# Side-chain replacements in an antibody Fv modelled against a Cupriavidus protein

## The target and its site

The target was a carboxypeptidase regulatory-like domain-containing protein from Cupriavidus. Its site comprised a strand surface bearing small hydrophobic residues and several charged ones, together with an adjoining loop.

Target sequence: MQSMLAIAARFNVRLTMVDARRGKPLGGATVVVASQEGRPMLHMTASGPLFYMRLKPGTYRLAVGYQGRDQMRDVVVAREPLELTFRLPVNTLEDDWLLCATPCPRR

Starting Fv: VH: QVQLQESGPGLVEPSGTLSLTCAVSGGSISSDAWWTWVRQTPGTGLEWIGEIDSSENTEYNPSLKSRVTISVDKSKNQFSLKLSSVIAADTAAYYCARTERKSYTIAYWGQGTLVTVSS VL: DIQMTQSPSSLSASVGDRVSITCRASQNIYFFVNWYQQKPGKAPKLLINAADKRQSGVPSRVSGSGSGTDFTLTISSLQSEDFATYYCQQYDELPFTFGQGTKVEIK

Predicted structure:
Amino acid sequence: MQSMLAIAARFNVRLTMVDARRGKPLGGATVVVASQEGRPMLHMTASGPLFYMRLKPGTYRLAVGYQGRDQMRDVVVAREPLELTFRLPVNTLEDDWLLCATPCPRR
Amino acid sequence: QVQLQESGPGLVEPSGTLSLTCAVSGGSISSDAWWTWVRQTPGTGLEWIGEIDSSENTEYNPSLKSRVTISVDKSKNQFSLKLSSVIAADTAAYYCARTERKSYTIAYWGQGTLVTVSS
Amino acid sequence: DIQMTQSPSSLSASVGDRVSITCRASQNIYFFVNWYQQKPGKAPKLLINAADKRQSGVPSRVSGSGSGTDFTLTISSLQSEDFATYYCQQYDELPFTFGQGTKVEIK
Repeated sequence: MQSMLAIAARFNVRLTMVDARRGKPLGGATVVVASQEGRPMLHMTASGPLFYMRLKPGTYRLAVGYQGRDQMRDVVVAREPLELTFRLPVNTLEDDWLLCATPCPRR
Repeated sequence: QVQLQESGPGLVEPSGTLSLTCAVSGGSISSDAWWTWVRQTPGTGLEWIGEIDSSENTEYNPSLKSRVTISVDKSKNQFSLKLSSVIAADTAAYYCARTERKSYTIAYWGQGTLVTVSS
Repeated sequence: DIQMTQSPSSLSASVGDRVSITCRASQNIYFFVNWYQQKPGKAPKLLINAADKRQSGVPSRVSGSGSGTDFTLTISSLQSEDFATYYCQQYDELPFTFGQGTKVEIK
């Protein structure tokens, strides 16, 4: 079922998470939203590179966390949909598989 | 301007109950806020004890939860702290405070009161 | 519980100096950090919320920064009223926890 475009139309804040170096889609990033006053509103882990949400018009602080690091953006949600891309640093030691605590998965 | 003032005995015997009251003036305890207790010692520093709102929802520090009760008395515009089975390590300056719900900031503090646990 | 570790525990400085105090969280707390100032015999006073939002009446020489696990309070040009103990405090998870404090003393 091809429903991502229909789902996207229902949400006014659309996040995409990618690798900072290569632009590779990333899953497993944590999405955090706080009000303008700093109160936490949302804290979820995105299973894939896309995270869509609906927020009332206003000012928010977004943070996207990956591998112990995060990026913050203060955003204004208005009538038009907000699309943001987060370019997340990736720990290259995981790509080398030199420090696996268990047998390294095949690439 | 909201003001807070702690009151209660400054000396409590070991195994007894520490009991403090916080009087709120310049504002209402029924406001949309958390009414908070924090204590301070040179050894443990600042420690959040817990909080209560005007609907009597409570949150307690798990380290103290078995011994702590926080209550609100709307008719007196006050909230209170009871800490049972006290030991010497409970000797501290005790602060009552108002935590803003919209920002989770402890923005208004009482003067603090020293409570000593000693025989 | 989230441990907040401040550095240094104390420092000596002169009026006009720039000082920085760091606070490290034991896990990612995004930007959910408040900073307080405490003078002897007084209750703590809120300076900064949400890592970098200065409270009303706090001079512009006092600023906060950081995200994730590492946070900094900076006083760009110390004044006589800035000699105090400073505490960070996380509010990402209950119980709320404080750093052990940093005492800023006159040299």

Antibody residues carry the prefix HC (heavy chain) or LC (light chain), and unprefixed residues belong to the target. Numbering is sequential along each chain and follows no antibody scheme. All structures and changes in binding came from computation, and none was measured.

In the starting model, LC Tyr30, LC Phe31 and LC Phe32 of CDR-L1 covered the strands around Val32, Ala34 and Ala63. CDR-L2 faced Arg61, while CDR-H3 and LC Tyr91 of CDR-L3 met the loop from Glu37 to Pro40. Each step was made on, and compared with, the best design so far, termed the baseline.

## The aromatic contacts of CDR-L1 and CDR-H3

In step 1, LC F31V with LC Y91T greatly reduced predicted binding, and the pair was discarded. LC Phe31 had rested on Ala34, Arg61, Ala63 and Met72, while LC Tyr91 had lain against Pro40 and hydrogen-bonded to the Gly38 backbone. The variant could not be placed reliably, but the short, branched replacements probably lacked the reach of the rings.

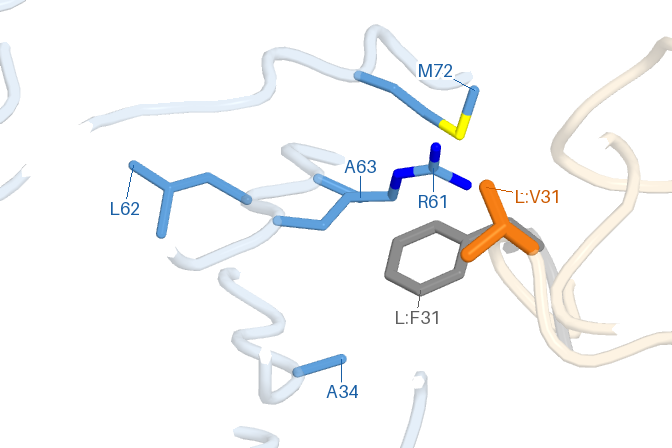
LC F31V laid onto the baseline pose near Ala34, Arg61, Ala63 and Met72, with the old side chain gray, the new one orange and target residues blue. Each close-up shows one of several predicted models, with close polar atoms joined by dashes; the description keeps to bonds found in a majority of the models.

Step 2 combined HC S103L with HC Y104D, and predicted affinity fell steeply. In the baseline, which was retained, HC Ser103 touched Glu37 and HC Tyr104 covered Arg39 and Pro40. No dependable complex emerged. Aspartate might complement the charge of Arg39, but it offers little surface to a proline ring, and leucine may also have crowded the loop.

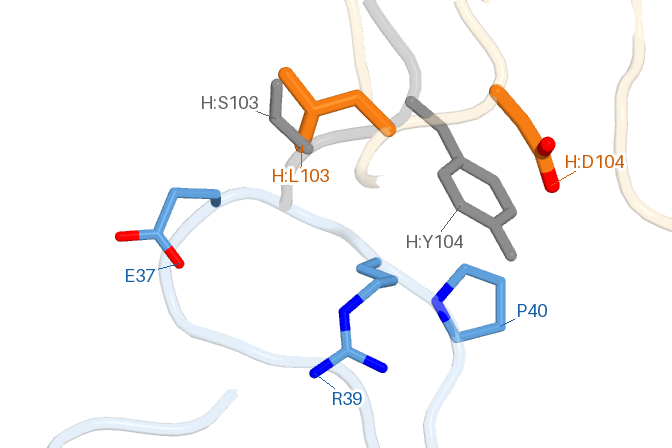
HC S103L and HC Y104D beside Glu37, Arg39 and Pro40.

HC Y104E and LC F31Y, in step 3, were predicted to impair binding severely and were dropped. The binding geometry became uncertain. Glutamate removed the ring over Arg39 and Pro40, while tyrosine brought a hydroxyl to the largely nonpolar patch around Ala34, Ala63 and Met72. Either could have been responsible.

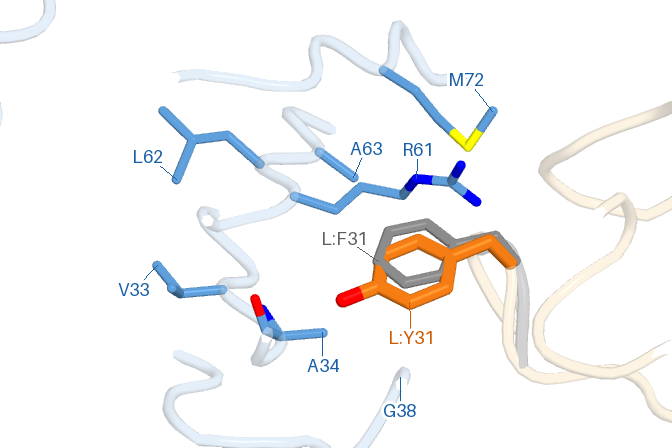
LC F31Y superimposed on the baseline pose, with Ala34, Arg61, Ala63 and Met72.

For LC Y30D with LC F31I, in step 4, the predicted effect was strongly negative, so the baseline stood. LC Tyr30 had contacted Val32, His43 and Asp70, with a hydrogen bond to His43. The new contacts could not be established, although aspartate may have been repelled by Asp70, and isoleucine cannot reproduce the flat face of phenylalanine.

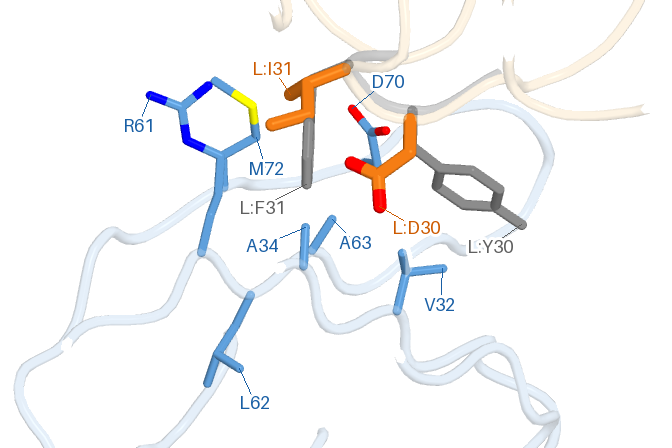
LC Y30D and LC F31I laid onto the baseline pose near Val32, Ala34, Asp70 and Met72.

## Around Arg39, Arg61 and the neighbouring strands

Step 5 introduced HC K102W and LC D52W, which were expected to hurt binding badly and were not kept. HC Lys102 had lain against Glu37, and LC Asp52 had formed a salt bridge with Arg61. Each tryptophan thus replaced a complementary charge with bulk, a plausible reason why no reliable arrangement was found.

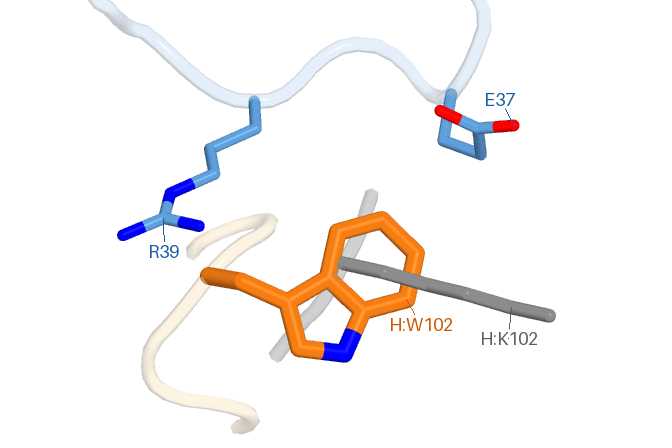
HC K102W with Glu37 and Arg39.

With HC Y104W and LC D52E, in step 6, predicted binding was greatly reduced, and the pair was set aside. Both replacements preserved chemical class, an aromatic where HC Tyr104 had met Arg39 and Pro40 and an acid where LC Asp52 had met Arg61. A longer acid can misalign a salt bridge, but without a trustworthy model the contacts did not explain the loss.

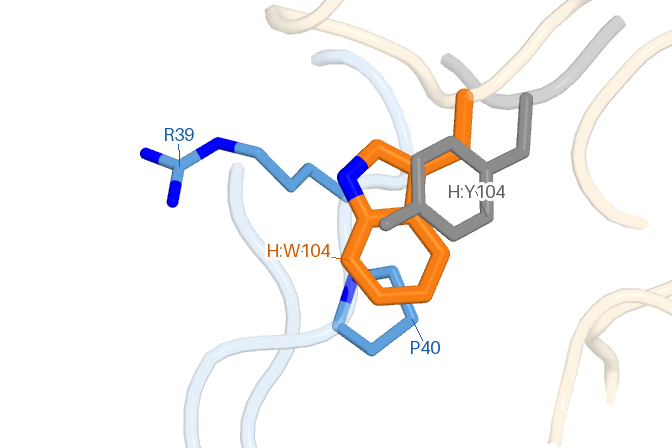
HC Y104W beside Arg39 and Pro40.

In step 7, HC S30G and HC R101G left predicted binding essentially unchanged and were not adopted. HC position 30 had no stable target contact in either form. HC Arg101 had pressed against the similarly charged Arg39, which glycine only grazed, so relief of repulsion may have been offset by lost packing.

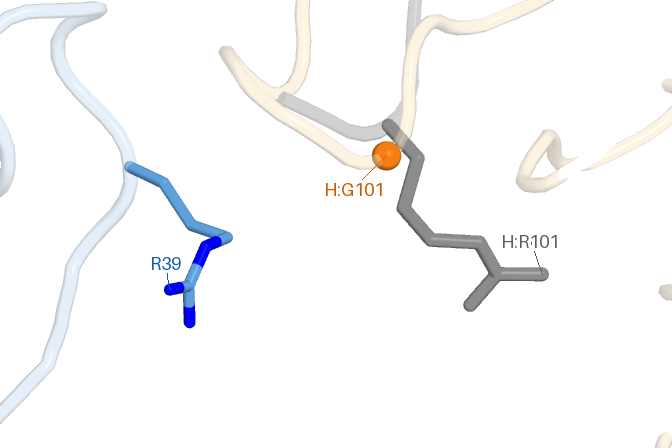
HC R101G next to Arg39.

Step 8 paired LC F31W with LC F32L; predicted affinity fell sharply, and the baseline remained. LC Phe32 had covered Val32, Ala34 and Pro40, sharing Ala34 with LC Phe31. The variant had no well-defined placement. Enlarging one ring and removing its neighbour may have spoiled their joint fit on the strands.

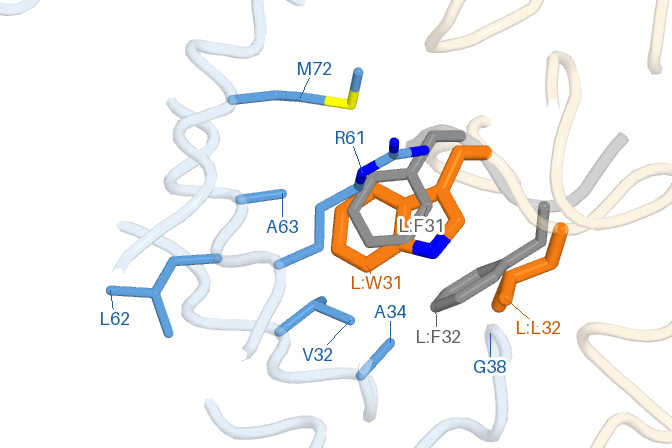
LC F31W and LC F32L among Val32, Ala34, Arg61, Ala63 and Met72.

HC S103G and HC Y104F, in step 9, were predicted to impair binding and were rejected. Phenylalanine still lay on Arg39 and Pro40, but glycine gave up the serine's packing against Glu37 and merely brushed the loop. That loss, greater backbone flexibility or the missing tyrosine hydroxyl could each have contributed.

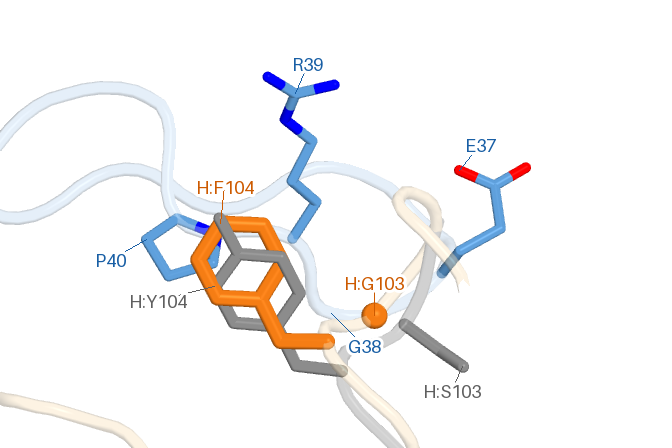
HC Y104F and HC S103G along Glu37, Gly38, Arg39 and Pro40.

Step 10 combined HC R101E with HC Y104W, and predicted binding was improved, making this the baseline. Tryptophan kept the contacts with Arg39 and Pro40. Glutamate touched Arg39 only lightly in this model but removed the pairing of positive charges. Better electrostatics and a broader ring may both have helped. The tolerance of tryptophan here cast suspicion on LC D52E in step 6, although the backgrounds differed.

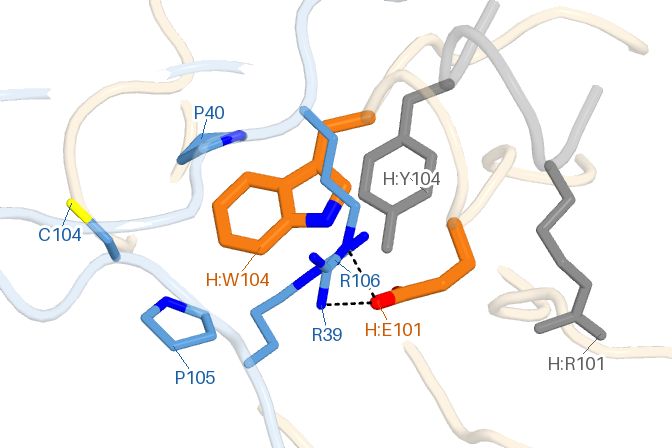
HC Y104W and HC R101E with Arg39, Pro40 and the target's Cys104 to Arg106.

## CDR-L2, CDR-L3 and the rim of the interface

In step 11, LC A50D and LC Y91T had a strongly negative predicted effect and were discarded. The backbone of LC Ala50 had hydrogen-bonded to Arg61, and LC Tyr91 had engaged Gly38 and Pro40. No credible complex was obtained, despite the added acid near Arg61. Both variants carrying LC Y91T had now fared poorly, suggesting a need for the tyrosine, though neither isolated it.

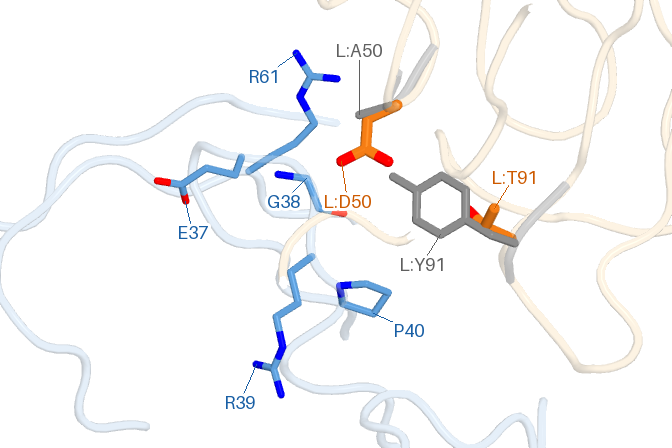
LC Y91T and LC A50D overlaid on the baseline pose, with Glu37 to Pro40 and Arg61.

After LC N28G and LC D92E, in step 12, predicted affinity stayed about level, and the baseline was kept. Glycine lost the faint contacts of LC Asn28 with Gly68, Arg69 and Asp70, whereas glutamate turned a marginal contact with His43 into a hydrogen bond. Such a bond may be worth little where water competes for both partners.

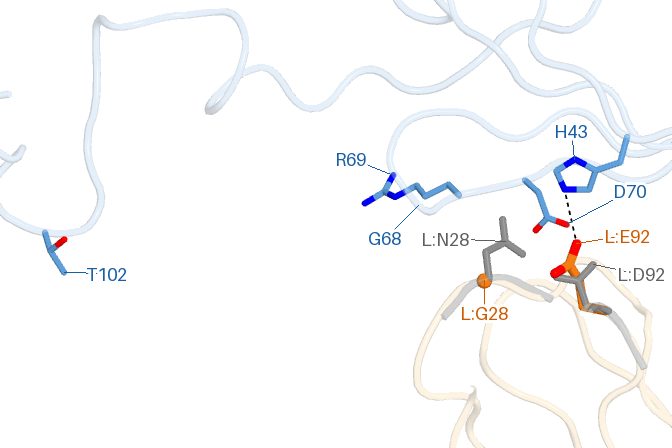
LC N28G and LC D92E near His43, Gly68, Arg69 and Asp70.

Step 13 introduced LC A50L and LC D92L; predicted affinity rose, and both were carried forward. LC Leu50 retained the backbone bond to Arg61 and added packing against Ala34, Gly38 and Arg61, while LC Leu92 settled on His43. Elsewhere, HC Lys102 gained a hydrogen bond between its backbone and that of Arg39, LC Asn28 bonded to Asp70, and LC Phe31 reached Leu62, although LC Lys53 lost a bond to the Gln36 backbone. Added nonpolar surface probably seated the Fv more closely, but the two leucines' shares were not separable.

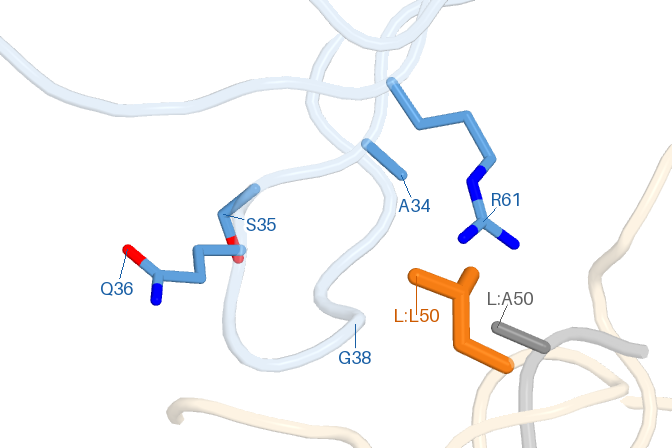
LC A50L among Ala34, Ser35, Gln36, Gly38 and Arg61.

HC E59K and LC F96W, in step 14, were predicted to improve binding and entered the baseline. HC position 59, in CDR-H2, made no persistent target contact before or after. LC Phe96 had skimmed Arg107, and the tryptophan had no lasting partner on the target. The contacts therefore did not account for the gain.

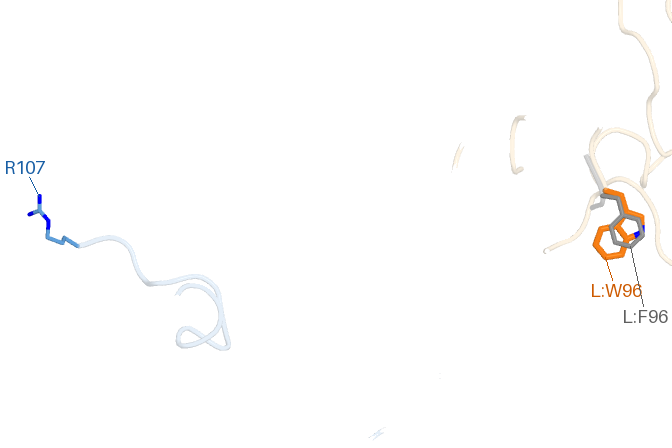
LC F96W with the target's Arg107.

## The junction of strands and loop

In step 15, HC E101W with LC L50E greatly reduced predicted binding, and neither was kept. In the baseline model, HC Glu101 now formed a salt bridge with Arg39, and LC Leu50 lay against Ala34, Gly38 and Arg61. The variant's position was unresolved. Tryptophan could not preserve the ion pair, and glutamate probably put a charge where nonpolar packing was preferred.

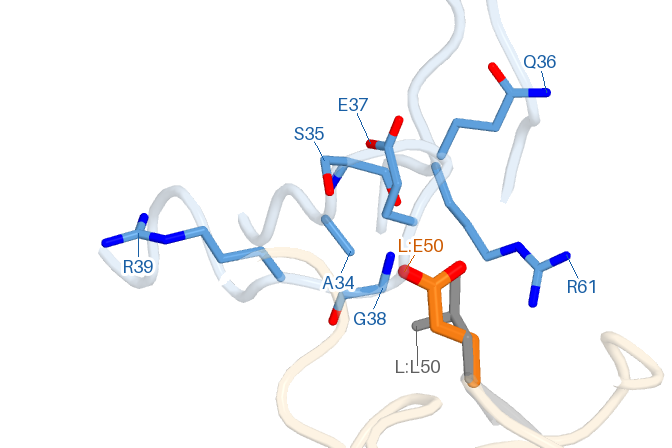
LC L50E laid onto the baseline pose beside Ala34 to Arg39 and Arg61.

The replacements of step 16, LC F31W and LC L50Q, were expected to hurt binding severely and were dropped. Tryptophan kept much of the phenylalanine's footprint but lost Val32 and Leu62. Glutamine still touched Gly38 and bonded to the backbone of Gln36 and Glu37, yet gave up Ala34 and Arg61. Also lost were the salt bridge from LC Asp52 to Arg61, the backbone bond from HC Lys102 to Arg39, and the contact of LC Ser67 with Met72. New packing of LC Tyr30 on Ala63 and LC Leu92 on His43 apparently did not compensate.

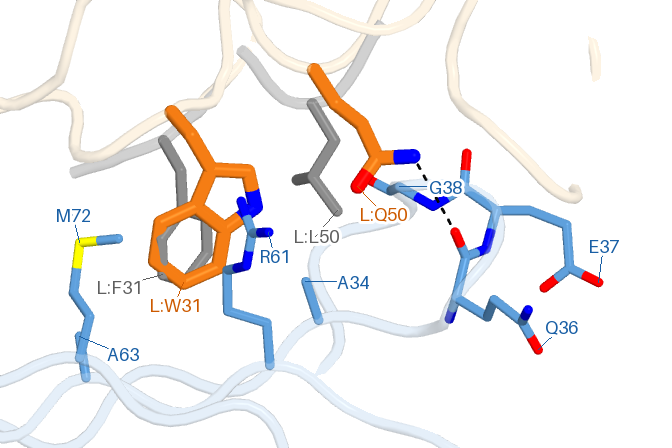
LC F31W and LC L50Q with Ala34, Gln36, Glu37, Arg61 and Met72.

Step 17 paired LC L50P with LC Y91R, and predicted affinity fell far below that of the baseline, which was retained. Proline lost the leucine's packing and backbone bond, scarcely reaching Arg61. Arginine kept the bond to Gly38 but no longer covered Pro40. The contacts of LC Phe31 with Leu62, LC Asn49 with Glu37 and LC Ser67 with Met72 also disappeared. These losses seemed to outweigh a new backbone bond from HC Glu101 to Arg39 and packing of HC Lys102 on Glu37 and LC Tyr30 on Thr30.

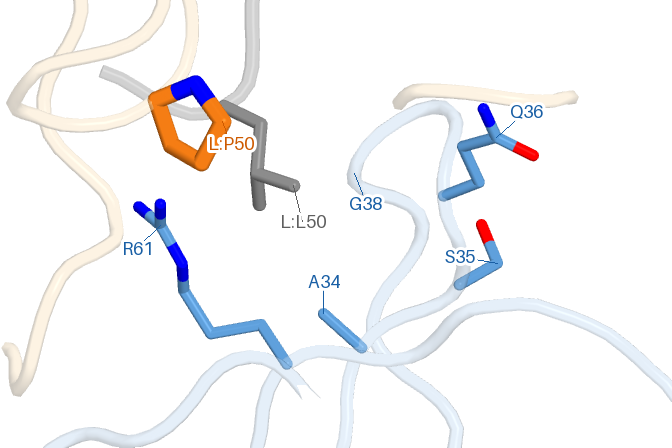
LC L50P near Ala34, Ser35, Gln36, Gly38 and Arg61.

For HC W104G with LC L50A, in step 18, the predicted effect was strongly negative, and the pair was rejected. Glycine left Arg39 and Pro40 without their aromatic partner, and alanine kept only the backbone bond to Arg61. HC Glu101 and HC Lys102 lost their bonds to Arg39, and HC Ser103 its packing on Glu37. The large side chains may therefore have supported neighbouring contacts as well as their own.

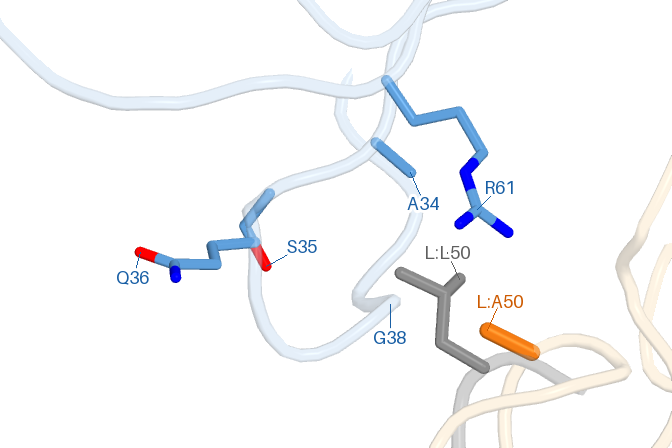
LC L50A with Ala34, Ser35, Gln36, Gly38 and Arg61.

## The complete interface

The best design was that of step 14, whose predicted binding was greatly improved over the start. It carried HC E59K, HC R101E, HC Y104W, LC A50L, LC D92L and LC F96W.

Final Fv: VH: QVQLQESGPGLVEPSGTLSLTCAVSGGSISSDAWWTWVRQTPGTGLEWIGEIDSSENTKYNPSLKSRVTISVDKSKNQFSLKLSSVIAADTAAYYCARTEEKSWTIAYWGQGTLVTVSS VL: DIQMTQSPSSLSASVGDRVSITCRASQNIYFFVNWYQQKPGKAPKLLINLADKRQSGVPSRVSGSGSGTDFTLTISSLQSEDFATYYCQQYLELPWTFGQGTKVEIK

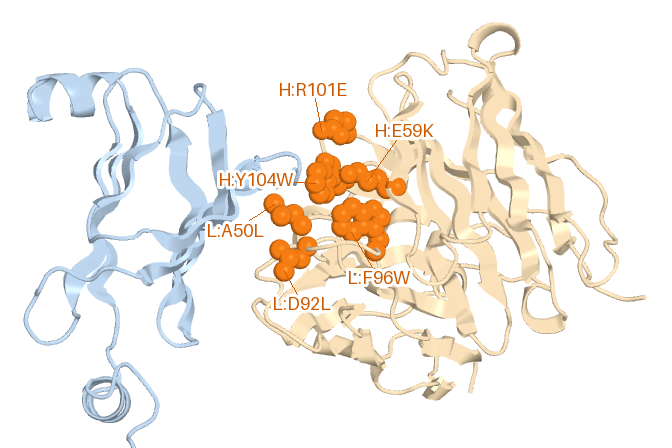
The whole final complex, with the target pale blue, the binder pale orange and side chains differing from the start as orange spheres.

Because all replacements came in pairs, preferences at single positions remained inferences. On the strands, the predictions favored the original rings of LC Tyr30, LC Phe31 and LC Phe32, with nonpolar LC Leu50 against Ala34, Gly38 and Arg61 and the short acid of LC Asp52 paired with Arg61. On the loop, they favored a broad aromatic, HC Trp104, over Arg39 and Pro40, an acid at HC position 101 facing Arg39, and LC Tyr91 at Gly38 and Pro40. HC Lys59, LC Leu92 and LC Trp96 accompanied gains but had no firm target contact in the final model.

The predictions argued against resizing the CDR-L1 rings, removing the aromatic at HC position 104 or LC position 91, altering LC Asp52, or placing a polar residue or proline at LC position 50. Overall, they favored close nonpolar packing flanked by acids matched to Arg39 and Arg61, and new hydrogen bonds did not make up for its loss.